Designing a minibinder against a Paenibacillus epimerase

The binder covers a patch of the methylmalonyl-CoA/ethylmalonyl-CoA epimerase from Paenibacillus where strands, a short helix and several loops meet. The patch is largely hydrophobic, with polar and positively charged side chains around it. All structures and outcomes described here come from computation, and none from experiment.

Target sequence: MQAETNEFTFHHIGLACHSLAAEIEAHESLGYVIEGTPFHDPLQRINGIFMVNGPIRIELIEPAGEYSPVRNILTKGLKMYHQCFECTNIHKAISDLEAQGARVIVSPTPAVVFNGRTITFLMLRTLLIVELIQV

Starting binder, 90 residues: GDEEFDEEFEEAVEEAEEEFDEVWDRFGEQQEVLAKELDELIERGASPEEINKILRKEWDAFFAAFDKYDEIFEDVFEFYEENRRRRRRR

Here is the predicted structure of the unmutated complex.
């Protein structure tokens, strides 16, 4: 086997909203359809659902509880606030991005929607928020 | 002229980026401390509530750094607007 490189595979765009129901309706009017079922993540303090339109997947995310970080995102007026990629080795991906100037926002932790697979959030030097999922 | 304005604006941006580098470095140091604390909690099987407290601190630190970025670059924008208005009045 050739030496494995840490390739990023696009997974979704994260989209903050005040209400999943309202956001779903808005996206359905644009041709998106629901993928899967609604989920609640008590660790990340969010409720979410995926929607797809061709090759585009979005994760609609509403705050769950008073201390959800999504409330801060919404207060700043942000909607599409992160892109998410799967990677084969999350710790190597973090190191590679840090060498390019990125900083970890949220340390690797499990995510319910990915059946406990590890996720992390970083900010790139250009201020883009990136989520990584360990394959 | 326009070239002199562009040079002054680029210098202001560079100074703001240097100021933000200190904020960015302190943010990175804080996240390293929180990451070690989180690793210890996960290793001993801490509850989701305990883990969430660290995640909240990580997010809070990020939002504080983000607010500092906004503050620093708001000054750059005000500099740009003042100089643009001055030149247009000529």
């Amino acid at each position: 086997m050739q030496a494995e490189t840490n390739e990023f595979t696009f997974h979704h765009i994260g989209l903050a909203c005040h209400s999943l129901a309202a956001e779903i309706e808005a996206h359905e009017s644009l041709g998106y359809v629901i993928e899967g079922t609604p989920f609640h993540d008590p660790l990340q303090r969010i409720n979410g659902i995926f929607m797809v339109n061709g090759p585009i997947r979005i994760e609609l995310i509403e705050p769950a509880g008073e201390y959800s970080p999504v409330r801060n995102i919404l207060t700043k007026g942000l909607k599409m606030y992160h892109q998410c990629f799967e990677c084969t080795n999350i710790h190597k991906a973090i190191s590679d991005l840090e060498a390019q100037g990125a900083r970890v926002i949220v340390s690797p932790t499990p995510a319910v929607v990915f059946n406990g697979r590890t996720i992390t959030f970083l900010m790139l030097r250009t201020l883009l928020i990136v989520e990584l999922i360990q394959v | 002229g326009d070239e002199e304005f562009d040079e002054e604006f680029e210098e202001a941006v560079e100074e703001a980026e240097e100021e933000f580098d200190e904020v960015w470095d302190r943010f990175g140091e804080q996240q390293e401390v929180l990451a070690k604390e989180l690793d210890e909690l996960i290793e001993r099987g801490a509850s989701p509530e305990e883990i969430n407290k660290i995640l909240r601190k990580e997010w809070d630190a990020f939002f504080a750094a983000f607010d500092k970025y906004d503050e620093i670059f708001e000054d750059v924008f005000e500099f740009y607007e003042e100089n643009r208005r001055r030149r247009r009045r000529r």

The starting binder uses two helices. From the first, W24 and F27 rest against target R103, D25 forms a salt bridge with it, and Q31 hydrogen bonds to the backbone of target I105. From the second, W59, F62 and F63 spread over the target's strands and helix, while I51 and L55 meet target loop residue L43. Every mutation below is in the binder, and each candidate is built on and compared with the running best, initially this design.

The first candidate, E10R/L55I/F66Q, is predicted to be on par with the running best. Position 10 stays clear of the target. I55 keeps leucine's contacts with target L43 and T109 and adds V106, while Q66 lies against target K76 as phenylalanine did. K76 gains a salt bridge with binder D70 but loses touch with binder F63. Gains and losses may cancel, and the starting design stays.

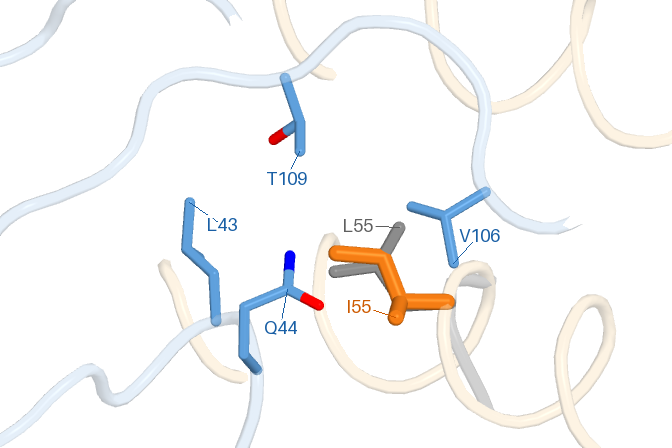
L55I beside target L43, Q44, V106 and T109, with the old side chain gray, the new one orange and the target's residues blue. Here and below, any dashes link polar atoms that lie close in one sampled model; the discussion ignores those that don't recur across predictions.

Modeling suggests that with I51L/D67E the binder retains about the same affinity. In the second helix, L51 only grazes target L43, which isoleucine met more fully, and E67 preserves the salt bridge to target K76. That charge pair appears to accommodate either acid. Neither mutation is kept.

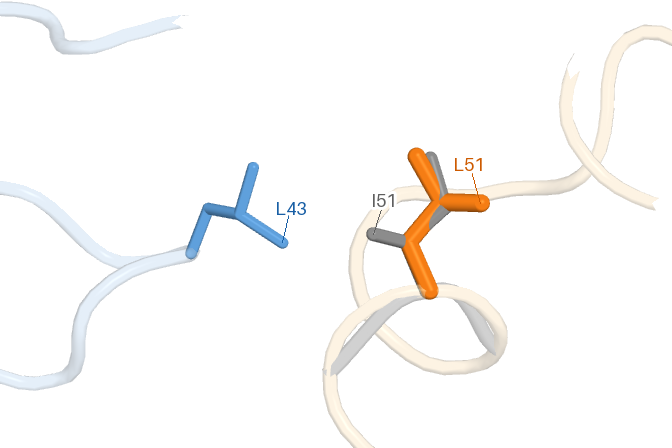
I51L next to target L43.

With L55V/F62L/F66Y, the binder is expected to bind far less tightly. No reliable bound structure emerges, so there are no new contacts to inspect. Before, L55 touched target L43 and T109, F62 covered target I105, M123 and I129, and F66 met target K76. Shrinking two hydrophobic side chains could leave the interface poorly filled, but no single mutation can be blamed. All three are dropped.

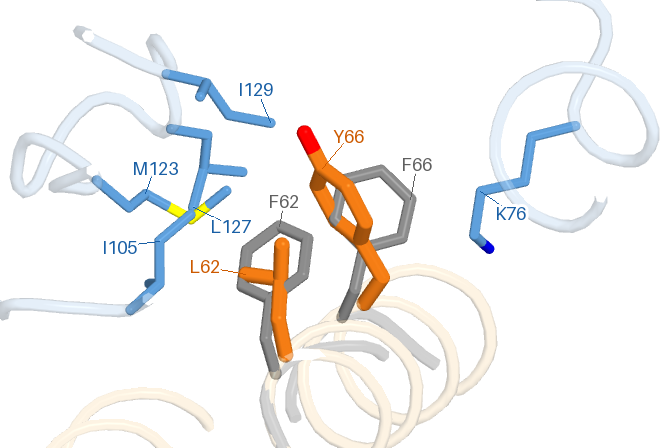
F62L and F66Y with target K76, I105, M123, L127 and I129.

L55I/Y80E is predicted to enhance affinity. I55 keeps the contact with target L43 and trades T109 for V106, while binder I42 picks up T109. Position 80, far along the second helix, makes no lasting contact as either residue. Branched isoleucine may suit this hydrophobic spot, but L55I also appeared in the neutral first candidate, so the credit stays with the pair. This becomes the running best.

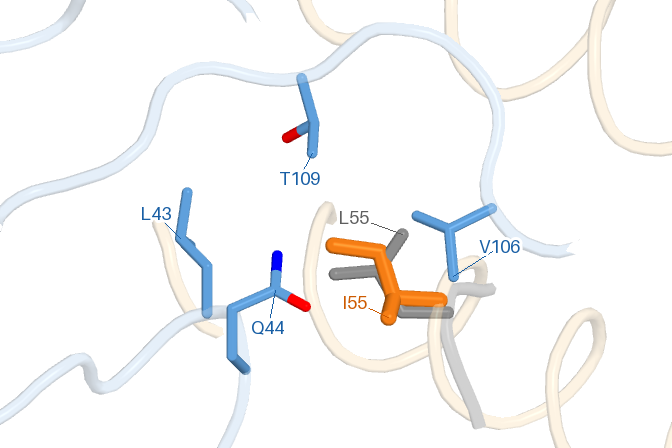
L55I among target L43, Q44, V106 and T109.

The next candidate, E17I, is predicted to match the running best. Both side chains, on the first helix, only brush target R125. With so little contact, exchanging a charge for a hydrophobic group probably matters little. E17 stays.

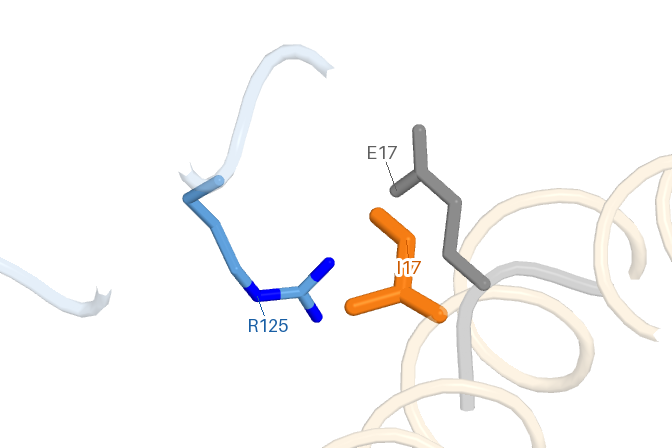
E17I near target R125.

Modeling suggests that upon N52G the binder gains affinity. Asparagine, early in the second helix, hydrogen bonded to target R45 and the backbone of L43, whereas glycine hardly reaches either. One turn along, binder R56 stops leaning on target Y67 and instead hydrogen bonds to target N72 and the backbones of Y67 and S68. Giving up hydrogen bonds can evidently pay, perhaps because a smaller residue lets the helix settle more comfortably against the target. N52G joins the running best.

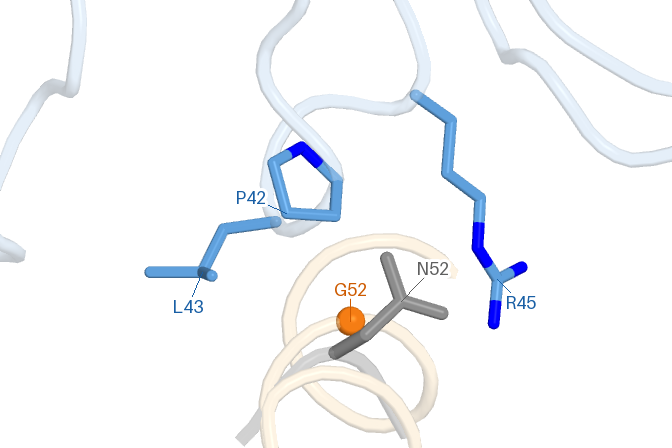
N52G facing target P42, L43 and R45.

With K53E, the binder is expected to bind about as tightly. Lysine was only marginally in touch with target R45, and glutamate forms a salt bridge with it. The backbone of binder E49 also hydrogen bonds to R45. However, binder R56 loses its hydrogen bonds and sits near R45, positive charge against positive charge, which may offset the gain. K53 stays.

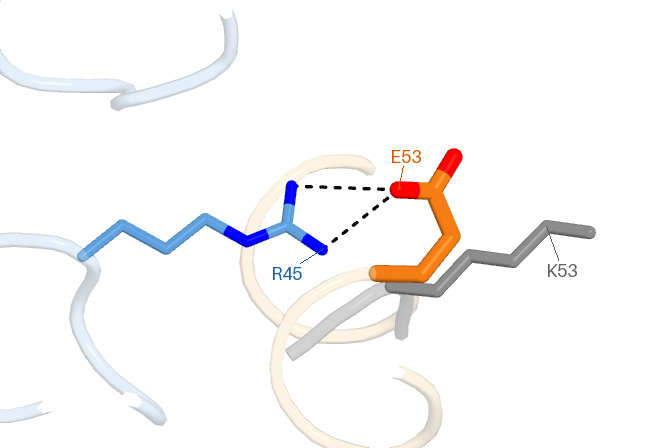
K53E beside target R45.

Q31M is predicted to reduce affinity. In the running best, this first-helix glutamine hydrogen bonds to the backbone of target V104 and I105. Methionine touches the same residues but cannot replace those bonds, and binder I55 loses contact with target V106. An exposed strand edge offers polar backbone groups even when its side chains are hydrophobic, so covering it without compensation may be costly. Q31 is retained.

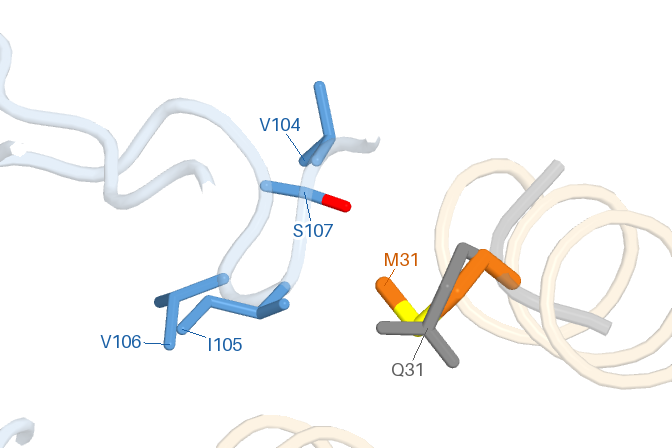
Q31M along target V104, I105, V106 and S107.

The candidate F27Y/E58Q/Y69H is predicted to bind more tightly than the running best. F27 lay against target R103 and I105, while tyrosine, with its added hydroxyl, hydrogen bonds to the backbone of target V104. Q58 keeps glutamate's contact with target V106 and its hydrogen bonds to S107, without the charge. Binder H69 largely withdraws from target L127. Elsewhere, binder I42 reaches target P110, and binder D25 loses its salt bridge to R103. The new backbone bond and a neutral residue beside hydrophobic V106 are both plausible contributors, though neither is isolated. All three mutations are carried forward.

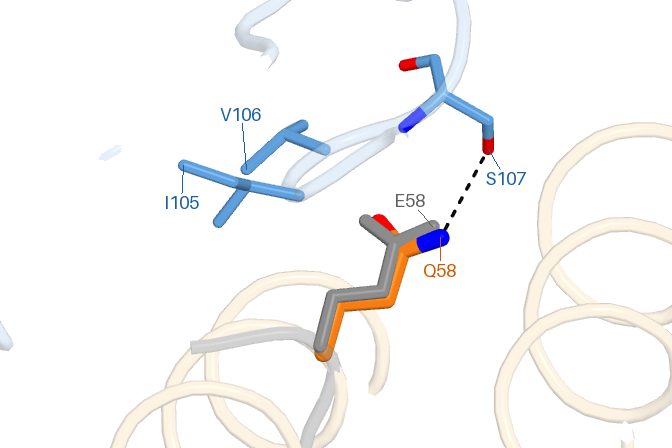
E58Q with target I105, V106 and S107.

Modeling suggests that Q30K leaves affinity about where it was. Although it neighbors Q31 on the first helix, position 30 has no persistent contact with the target as glutamine or lysine, so the added charge has no evident partner. It is not kept.

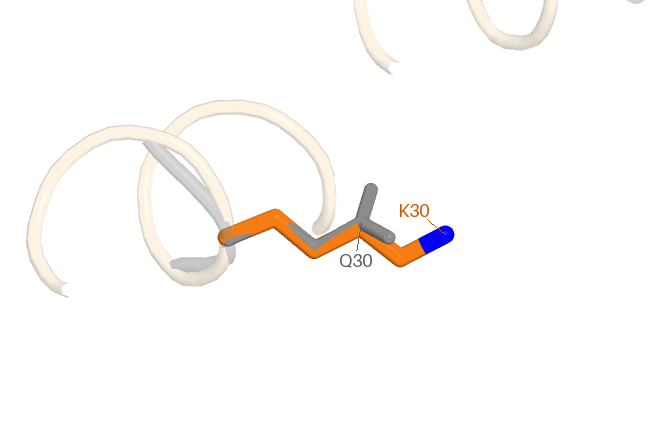
Q30K, with no target residue close enough to be drawn.

With K53E, now made on the updated running best, the binder is again expected to bind about as tightly. The salt bridge to target R45 returns. Binder R56 again gives up its hydrogen bonds and lies close to R45, this time also resting on target Y67. The same exchange in two backgrounds suggests that these interactions compete. K53 stays.

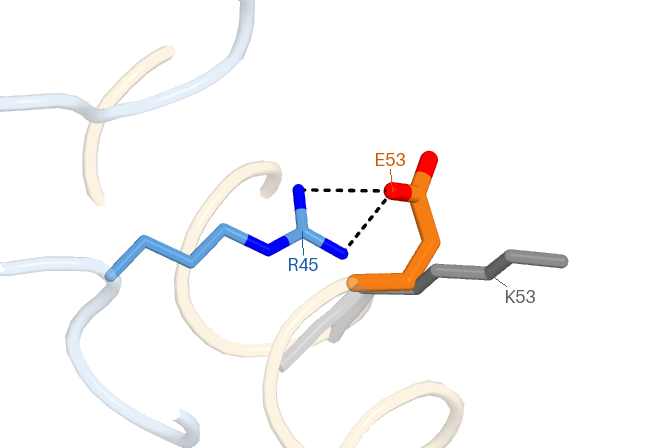
K53E and target R45.

Q31F/F62Y is predicted to be neutral for affinity. F31 replaces the hydrogen bond to target I105 with a ring lying across V104, I105 and S107. Y62 covers target I105, M123 and I129 just as phenylalanine did. Binder E17 and F20 engage target R125, while binder L38 and I42 lose their contacts with target S107, T109 and P110. Glutamine at 31 is therefore not indispensable: the larger ring or the R125 contacts may supply compensation that Q31M lacked. Neither mutation is kept.

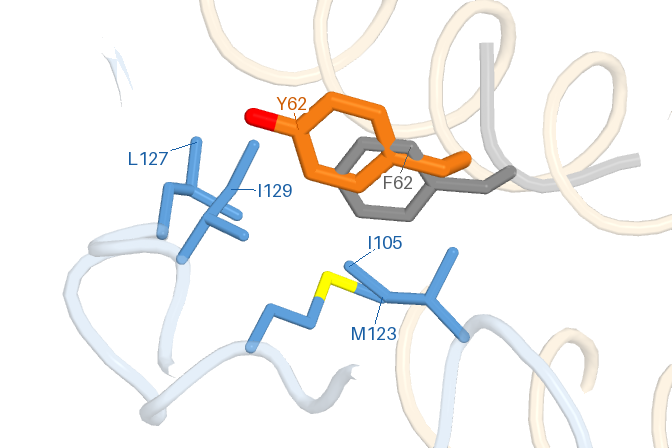
F62Y over target I105, M123, L127 and I129.

The candidate R56L is predicted to be level with the running best. Arginine's hydrogen bonds to target Y67, S68 and N72 disappear, and leucine sits against Y67 and P69. Binder Q31 also adds a bond to the backbone of target V104. Hydrophobic contact seems able to stand in for polar contact here, which cautions against crediting R56's hydrogen bonds alone for the gain from N52G. R56 stays.

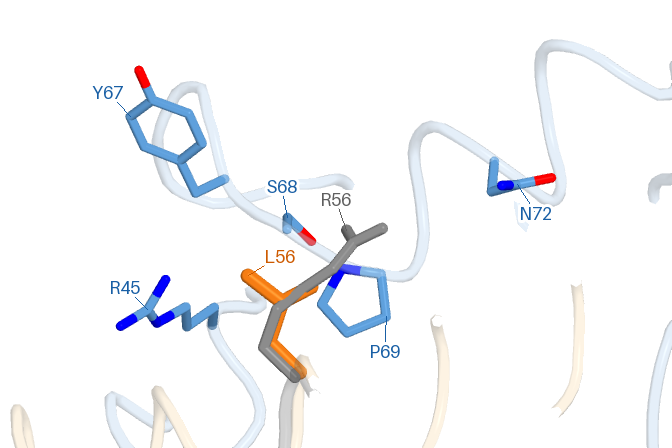
R56L with target R45, Y67, S68, P69 and N72.

Modeling suggests that upon D25E the binder holds its affinity. By now this first-helix aspartate has no regular contact with the target, and the longer glutamate does not restore the original salt bridge to target R103. D25 stays.

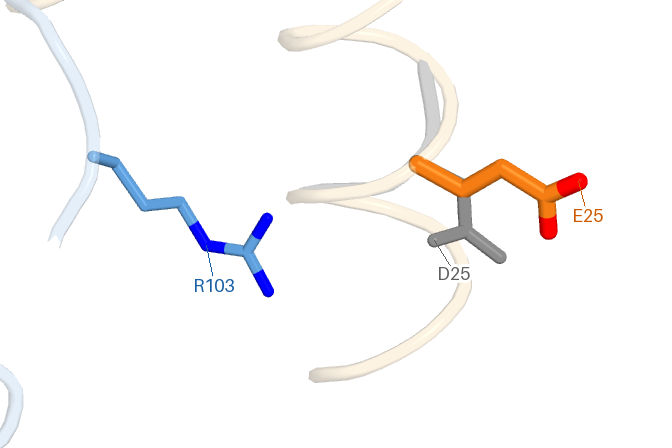
D25E near target R103.

With G52S, the binder is expected to bind about equally tightly. Glycine only skimmed target P42, L43 and R45, whereas serine touches L43 and R45 and hydrogen bonds to R45. There appears to be room for a small side chain, though its contacts bring no net gain. Glycine stays.

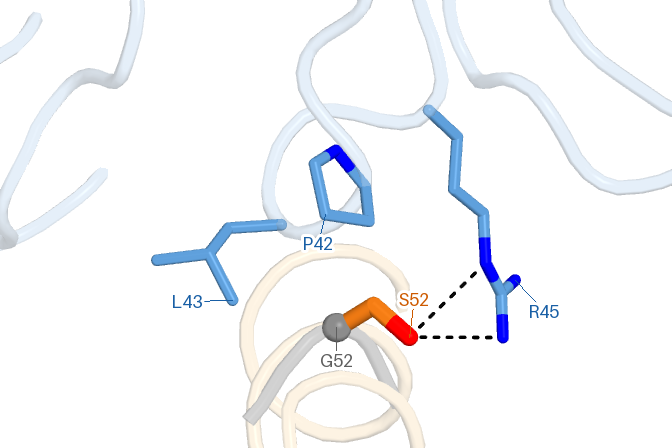
G52S against target P42, L43 and R45.

D25S/G52L is predicted to reduce affinity greatly. Position 25 remains out of contact. L52 presses against target L43, but binder P48 loses target P42 and L43, and binder I55 loses L43 too. The likely cause is that leucine wedges the helix away from this loop, although the two mutations are not tested separately. That reading fits the series at position 52, where glycine and serine fare well and the larger asparagine less well. The candidate is dropped.

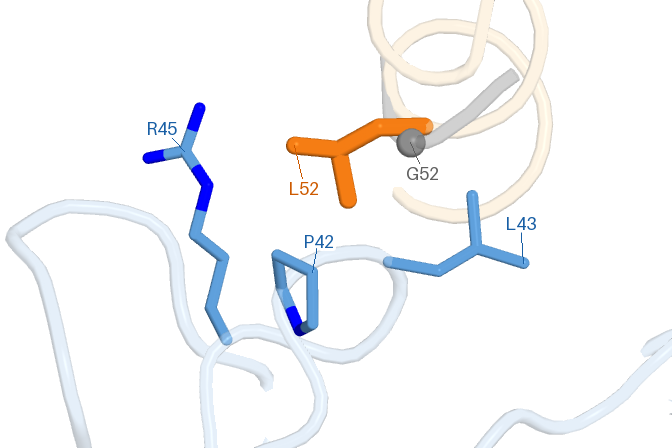
G52L facing target P42, L43 and R45.

The candidate K53F/R56M is predicted to be comparable to the running best. F53, like lysine, scarcely meets target R45. M56 exchanges arginine's hydrogen bonds for nonpolar contact with target Y67 and P69, much as leucine did, again suggesting that this site accepts either chemistry. Neither mutation is kept.

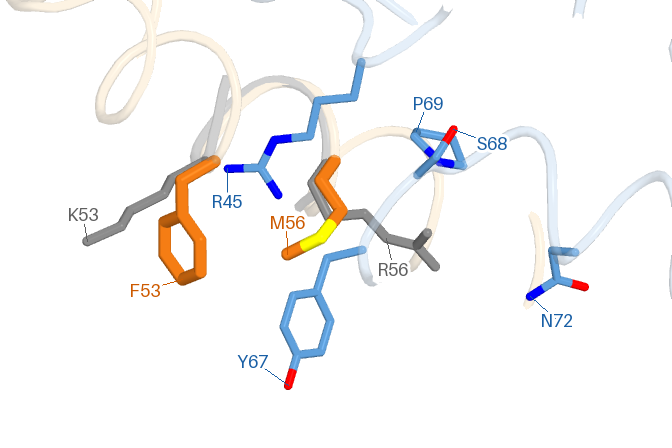
R56M and K53F with target R45, Y67, S68, P69 and N72.

The best design overall carries F27Y/N52G/L55I/E58Q/Y69H/Y80E. It has a confidently modeled interface and is predicted to bind far more tightly than the starting design.

Final binder: GDEEFDEEFEEAVEEAEEEFDEVWDRYGEQQEVLAKELDELIERGASPEEIGKIIRKQWDAFFAAFDKHDEIFEDVFEFEEENRRRRRRR

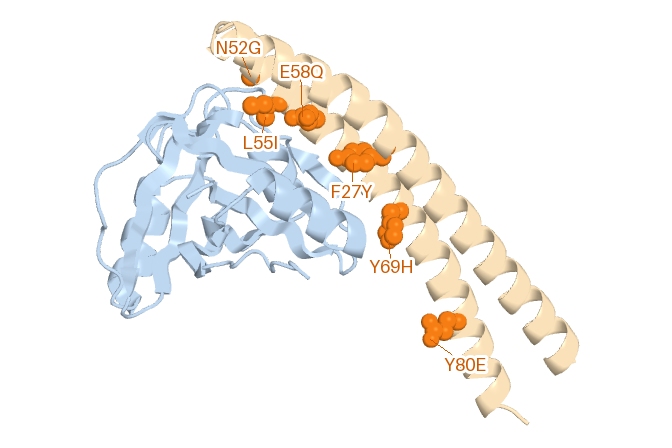
The whole final complex, with the target pale blue, the binder pale orange and side chains that differ from the start shown as orange spheres.

For this target, the predictions favor a broad aromatic center. Binder W59 covers target P69, I105, V106 and F121, F62 covers I105, M123 and I129, and F63 lies along the target's helix. Binder W24 and F66 add contacts with target M123. W24, W59 and F63 are never varied, so their importance is inferred from structure. Position 62 appears to accept tyrosine, while the candidate that shrinks both 55 and 62 fares very poorly.

Around that center, the predictions favor hydrogen-bonding side chains facing the target's backbone from V104 to S107, supplied by binder Y27, Q31 and Q58, with methionine at 31 best avoided. At the target's L43 loop, they favor glycine or serine at binder position 52, flanked by hydrophobic P48, I51 and I55, and argue against bulk at 52. Binder position 56 tolerates arginine, leucine or methionine, and either acid at 67 pairs with target K76. Adding a salt bridge to target R45 brings no predicted gain, so a new contact is best judged together with whatever it displaces.